The binder covers a largely helical face of Mini-ribonuclease 3 from Clostridiaceae, where nonpolar side chains lie among charged ones and short loops. It is an 81-residue minibinder that meets this surface with three helices. All structures and effects here are computed, and none has been confirmed by experiment.

Target sequence: MTEEIIKAIREADDVMDIRDVAALNPLVLAYIGDAVYEVYVRTHIILKEPQKSVHKLHTMSINYVKAHAQWEMVHKLKGILTEEEQNIVRRGRNSKSGGVPKNADVVEYREATGFEALIGYLYLSGNIKRLEEIIKYCISE

Starting binder: NEEEYVKKFRKGIEKELSEVLEKIENADDEEAAEIIVDFDKYIIKLAKNASEKIRRILLRIQLVLAAILKGVLRRIEKEKQ

Co-folded model of the target and the binder:
């Protein structure tokens, strides 16, 4: 188990060609973007409140990753995204999704998908500097 | 030389991660959650002044830790029900 995890991390060091990443299904981009964003949210919460228990840290993270909060992040990003980044968000928002939760606001869920697609795009393309710039802008104020 | 530094860093952090993963395997879920968060705090400290190549390595490790922690927390919640 441990050796397999280390091998997988080593093999995942390869960066995809940016054009190949841009061509991925936006829902696939959102899938990975969800996980990536959660890592950065946890990092922010740990730095802000390092003395909180693991359970408190988890509970606090929910307020950042829920669909409404991510919808707000898309609005905060207006005016600072490049044309390509805007296209990724729009494609994620406009993706045909059969997975909208029954109790979710459809508009908010679609906007959240666009946000997560952007995060996944930046991560898979290896643009960590830009990824962290975007997240810092979203989370810090 | 930057490439040699990155290779040495990767080898070192992989060894530390291997040791942490063994501790997690031998811990109950409550202890495992604390081990994961403590190691994540260490990773966050390393990332503060790291190059982009180093930050990419650290982020991948954090993604693995987050996946493990999610499973651990889910089991803890089921036990409380």
């Amino acid at each position: 188990m441990t050796e397999e995890i280390i091998k997988a991390i080593r093999e995942a060091d390869d960066v995809m060609d940016i054009r190949d990443v841009a061509a991925l299904n936006p829902l696939v981009l959102a899938y990975i973007g969800d996980a990536v964003y959660e890592v950065y949210v946890r990092t922010h919460i740990i730095l802000k409140e390092p003395q909180k228990s693991v359970h408190k840290l988890h509970t606090m993270s929910i307020n950042y990753v829920k669909a409404h909060a991510q919808w707000e992040m898309v609005h905060k990003l207006k005016g600072i995204l490049t044309e390509e980044e805007q296209n990724i968000v729009r494609r994620g928002r406009n993706s045909k999704s059969g997975g909208v939760p029954k109790n979710a606001d459809v508009v908010e869920y679609r906007e959240a998908t666009g946000f997560e697609a952007l995060i996944g795009y930046l991560y898979l393309s290896g643009n960590i500097k830009r990824l962290e710039e975007i997240i810092k802008y979203c989370i810090s104020e | 030389n930057e490439e040699e530094y990155v290779k040495k860093f990767r080898k070192g952090i992989e060894k530390e991660l291997s040791e942490v993963l063994e501790k997690i395997e031998n811990a109950d879920d409550e202890e495992a959650a604390e081990i994961i968060v403590d190691f994540d705090k260490y990773i966050i400290k390393l990332a503060k002044n790291a190059s982009e190549k180093i930050r990419r390595i650290l982020l991948r490790i954090q993604l693995v830790l987050a996946a493990i922690l999610k499973g651990v927390l889910r089991r803890i919640e089921k036990e409380k029900q």

If the best design so far, here the starting binder, acquires E25I, which way does binding move?

Prediction: Probably nowhere. Glu25, on the binder's first helix, only grazes the target's Met1 and Thr2. Isoleucine settles against Met1, but contact at the chain's tip seems worth little, and the mutation is dropped.

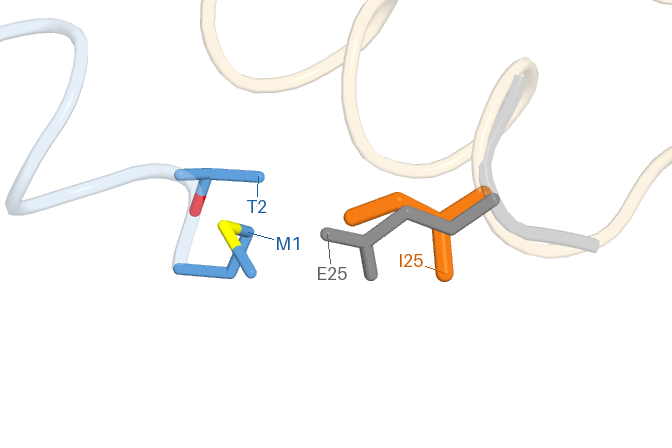
E25I beside Met1 and Thr2, with the old side chain gray, the new one orange and target residues blue. These views use one predicted model apiece and draw its polar contacts as dashes; the text follows the consensus of the predictions, so the two can differ.

Would one expect the E25L/L73I mutant to bind less well than the best design so far?

Prediction: No, comparable binding is expected. Leu25 also reaches the target's Met1, while third-helix Ile73 rests on the target's His58 just as leucine does. The chemistry changes little, and neither mutation stays.

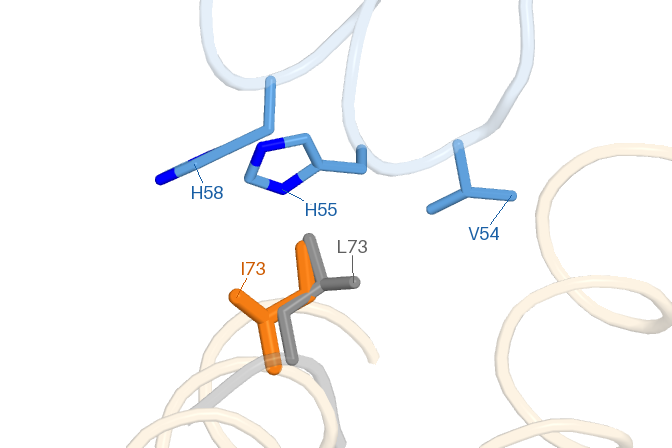
L73I with the target's Val54, His55 and His58.

How is binding affected by R55Y/R60I?

Prediction: Negatively, so both are discarded. These third-helix arginines form salt bridges, Arg55 with the target's Glu132 and Arg60 with its Asp13. Tyr55 instead hydrogen-bonds to the target's Tyr40, and Ile60 lies against Ile9, Ala12 and Asp13. The binder's Glu52 also loses its hold on Ile128 and Lys129. The new packing apparently cannot replace so much polar pairing.

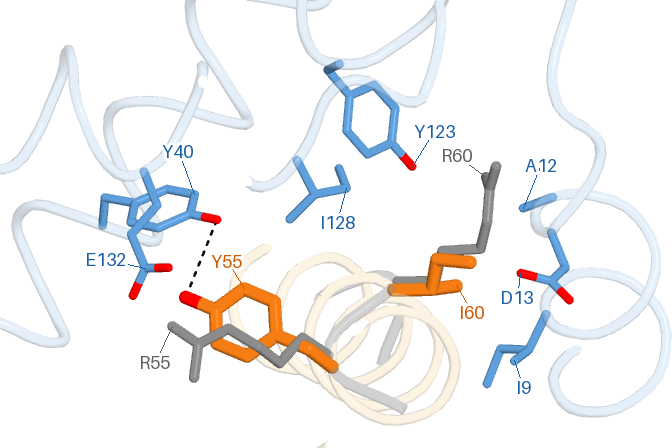
R55Y/R60I near the target's Ile9, Asp13, Tyr40 and Glu132.

Can the S18L/Q62W mutant out-bind the best design so far?

Prediction: No, it falls short and is set aside. Leu18, on the first helix, meets the target's Thr2 and Ile6 more fully than serine. On the third, Trp62 keeps glutamine's contact with the target's Val39 but loses its hydrogen bond to Thr43, a possible source of the cost.

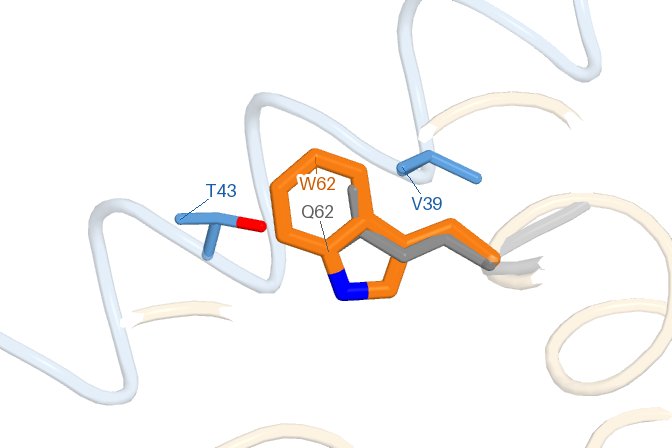
Q62W next to the target's Val39 and Thr43.

Suppose the best design so far takes on K41A/I61V: where does binding go?

Prediction: It likely stays flat, and neither is kept. Second-helix Lys41 leans on the target's Ile46 and hydrogen-bonds to the Pro50 backbone, whereas alanine scarcely reaches Ile46. Third-helix Val61 gives up a faint touch on the target's Ile9. These contacts look dispensable.

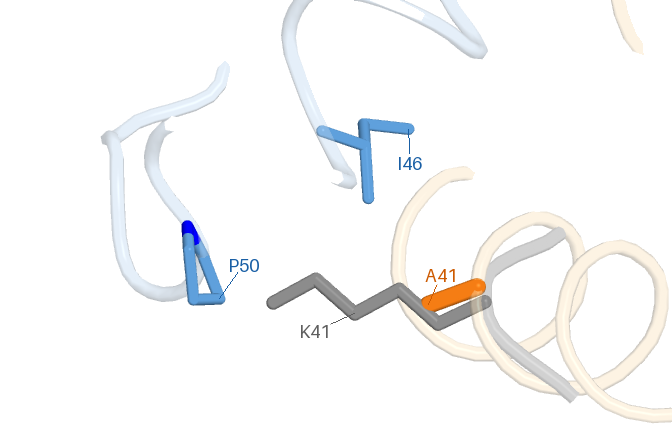
K41A by the target's Ile46 and Pro50.

Should the E52D/Q62W mutant be expected to bind more weakly?

Prediction: Yes, weaker binding is anticipated, so it is left behind. Third-helix Glu52 hydrogen-bonds to the backbone of the target's Ile128 and Lys129, but the shorter aspartate makes no lasting contact. Trp62 again lacks the bond to the target's Thr43. Both mutants carrying it fare worse, though it is never tested alone.

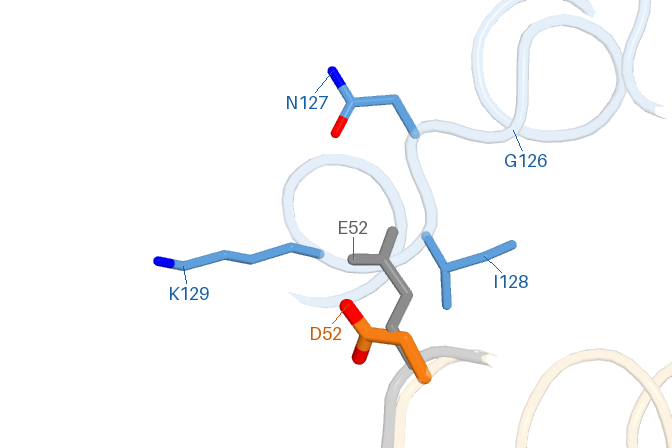
E52D near the target's Gly126, Asn127, Ile128 and Lys129.

What does E14T/L73M do to binding?

Prediction: It strengthens it, and this becomes the best design so far. First-helix Glu14 touches the target's Ile6 and pairs with its Arg10; threonine contacts Ile9 instead. Long, flexible Met73 spans the target's His55 as well as His58, and the binder's Glu30 gains a hydrogen bond to His55. Better coverage of the histidines may help, but the mutations cannot be credited separately.

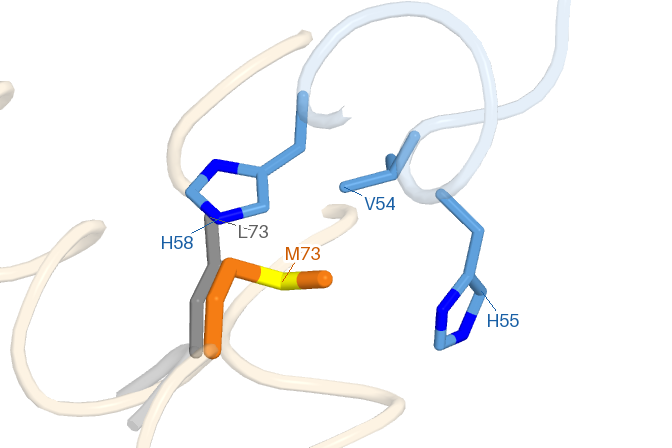
L73M against the target's Val54, His55 and His58.

Does the A33L/R60K mutant beat the best design so far?

Prediction: No, it ties and is not adopted. Second-helix Leu33 reaches the target's Val54 and His55, where alanine only brushes Val54. Lys60 preserves arginine's charge and its hydrogen bond to the target's Ala12 backbone, with less packing there. The changes may be minor or may cancel.

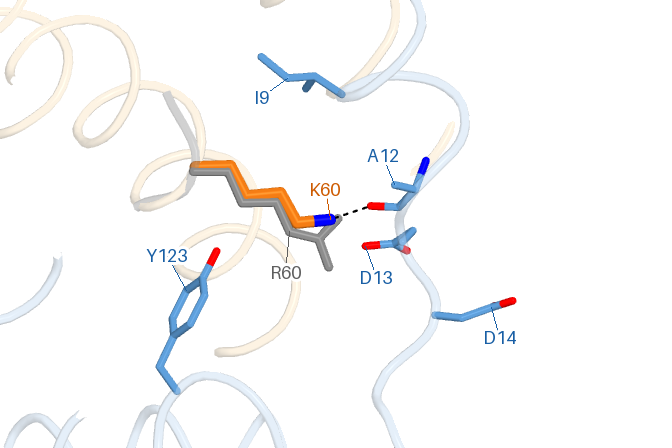
R60K near the target's Ala12, Asp13 and Asp14.

With E30S/L69W added to the best design so far, which direction does binding take?

Prediction: Downward, most likely, so both are dropped. Second-helix Ser30 loses glutamate's hydrogen bond to the target's His55. Third-helix Trp69 extends leucine's contact with the target's Arg42 to Val54 and His58, yet the binder's Met73 and Ile76 come away from His55. Uncovering that histidine may outweigh the ring's added contact.

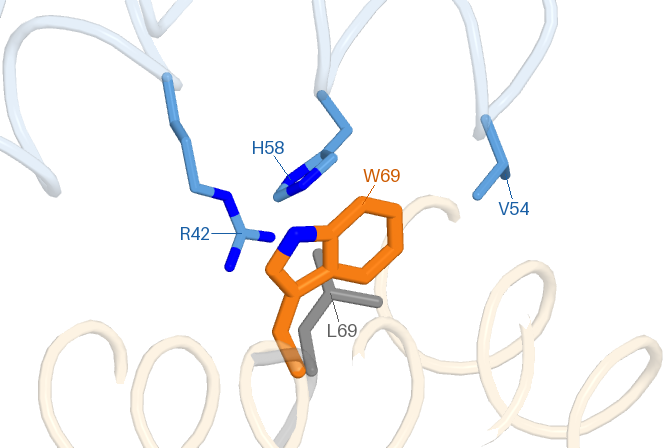
L69W among the target's Arg42, Val54 and His58.

Is weaker binding to be expected from M73N/I76E?

Prediction: Yes, far weaker, and the mutant is discarded. Third-helix Met73 and Ile76 both lie against the target's His55, with Met73 also covering His58. Asn73 just skims Val54 and His58, Glu76 finds no stable partner, and the binder's Glu30 loses its bond to His55. The flat histidine rings seem to prefer nonpolar cover from these positions.

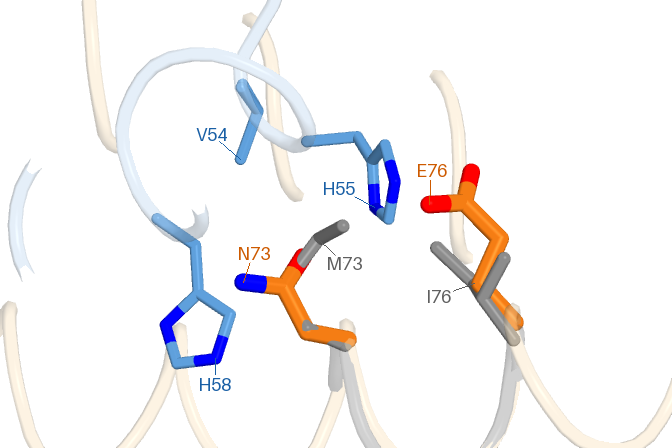
M73N/I76E facing the target's Val54, His55 and His58.

How does binding respond to L59F/L63M?

Prediction: It hardly does, and both third-helix leucines stay. Phe59 adds the target's Val36 to leucine's contacts with Val39, Tyr40 and Tyr123, while Met63 keeps Val36 and Val39 but releases Ala35 and Tyr123. The binder's Glu52 loses its backbone hydrogen bonds too. This greasy patch appears to accept alternative nonpolar shapes.

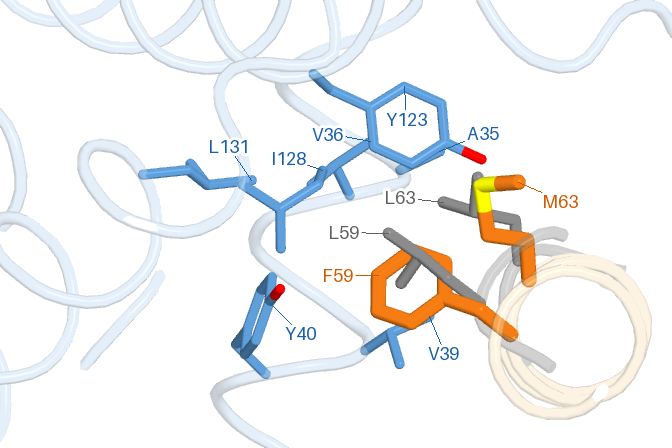
L59F/L63M over the target's Ala35, Val36, Val39, Tyr40 and Tyr123.

Can the R60T/V64K mutant outdo the best design so far?

Prediction: No, it draws level and goes no further. Thr60 trades arginine's hydrogen bond to the target's Ala12 backbone for contact with Ala8 and Ile9. One turn along, Lys64 touches the target's Ile5 as valine does, presumably through its hydrocarbon stem. Arginine at 60 thus looks replaceable.

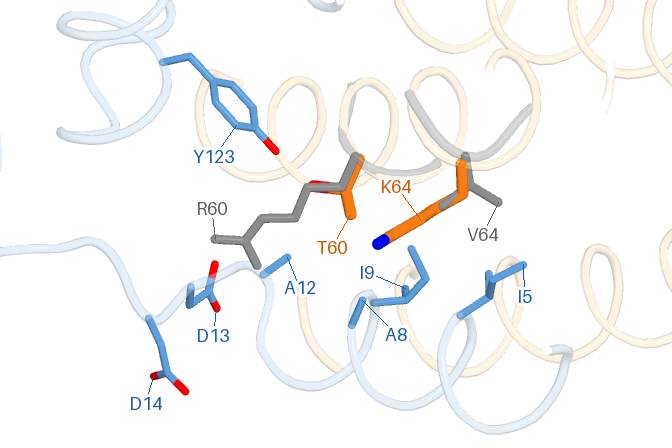
R60T/V64K beside the target's Ile5, Ala8, Ile9 and Ala12.

If the best design so far acquires E34M/E52N, where does binding head?

Prediction: Probably down, so neither is retained. Second-helix Met34 sits more loosely on the target's Val54 than glutamate. Asn52 loses the backbone hydrogen bonds to the target's Ile128 and Lys129 and only grazes the latter. Like aspartate, it may be too short, though both come with a second mutation.

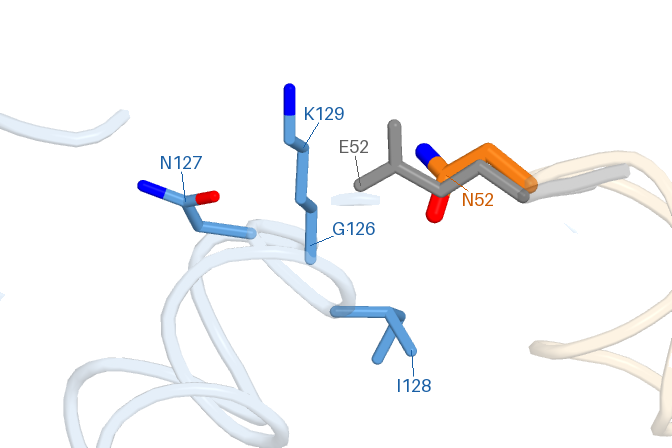
E52N near the target's Ile128 and Lys129.

Would one anticipate poorer binding from the L21V mutant?

Prediction: No, better binding is anticipated, and Val21 joins the best design so far. First-helix Leu21 contacts the target's Thr2 and Ile5; valine keeps only Thr2. Nearby, the binder's Thr14 gains a hydrogen bond to the target's Arg10, and the binder's own Arg10 meets Ile9. The smaller side chain may let the helix reseat, since its own contacts do not explain the gain.

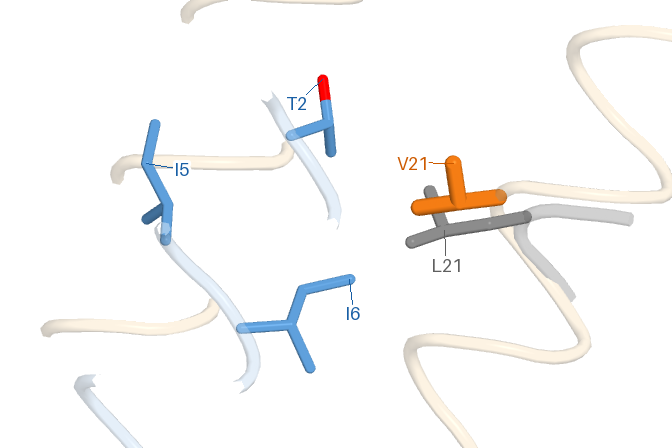
L21V with the target's Thr2, Ile5 and Ile6.

How is binding affected by K15E/R56F?

Prediction: Positively, and both are carried forward. First-helix position 15 hardly reaches the target's Arg10 with either charge. Third-helix Arg56 hydrogen-bonds to the backbone of the target's Asp14 and Tyr123 and touches Val15, Gly126 and Ile128. Phenylalanine gives up those bonds but nestles among Asp13, Val15, Tyr123, Gly126 and Ile128. A ring plausibly suits this partly nonpolar hollow, although the charge reversal could contribute. The gain comes despite the binder's Glu52 losing its backbone hydrogen bonds.

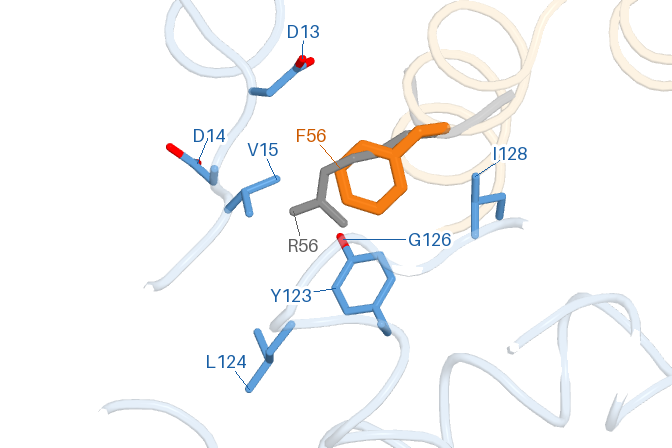
R56F among the target's Asp13, Val15, Tyr123, Gly126 and Ile128.

Can the R60K mutant out-bind the best design so far?

Prediction: No, it ties, and arginine stays. Lysine retains the salt bridge that Arg60 now makes with the target's Asp14, along with contact to Ile9 and Tyr123. It loses the hydrogen bond to the Ala12 backbone, which therefore seems to matter little.

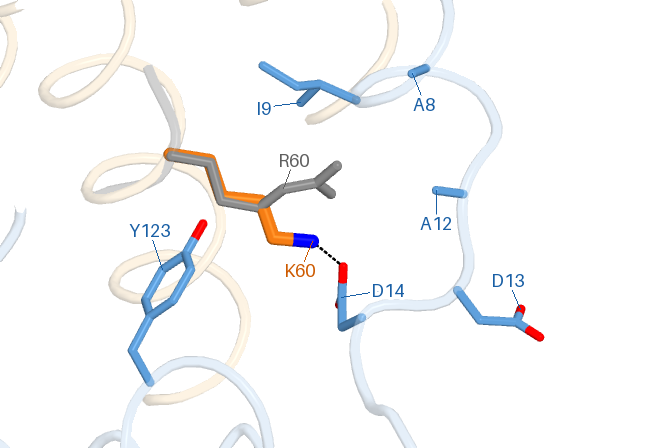
R60K beside the target's Ile9, Ala12, Asp14 and Tyr123.

The best design overall carries E14T/K15E/L21V/R56F/L73M. It is predicted to bind far better than the starting binder, with a confidently modelled interface.

Final binder: NEEEYVKKFRKGITEELSEVVEKIENADDEEAAEIIVDFDKYIIKLAKNASEKIRFILLRIQLVLAAILKGVMRRIEKEKQ

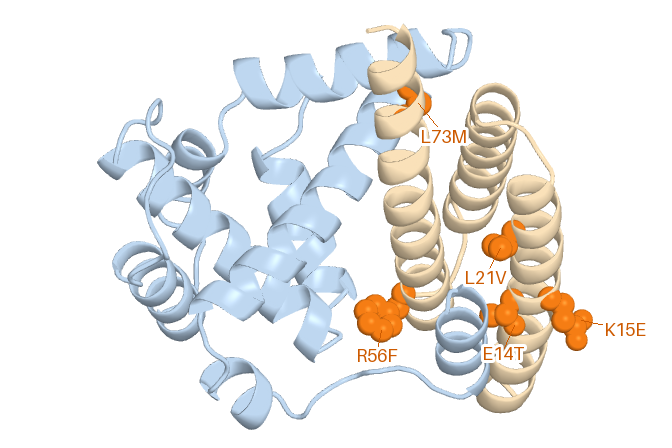
The whole final complex, with the target pale blue, the binder pale orange and side chains that differ from the start as orange spheres.

What does this target want from a binder?

The predictions favor a third helix rich in nonpolar side chains: leucine or similar at 59 and 63 over the target's Val39 and its neighbors, Phe56 between its Val15 and Ile128, and Met73 and Ile76 on its histidines. On the first helix they favor compact Val21 and, less certainly, Thr14.

Around that packing, they favor keeping the binder's Glu30 for the target's His55, Gln62 for Thr43, Arg55 for Glu132, and Glu52 for its reach to Ile128, though each is only tested in a double mutant. Position 60 accepts arginine, lysine or even threonine, and extra nonpolar contact at 25 brings no predicted gain. The predictions caution against shortening residue 52, placing tryptophan at 62 or 69, removing Arg55 and Arg60 together and, above all, making 73 and 76 both polar.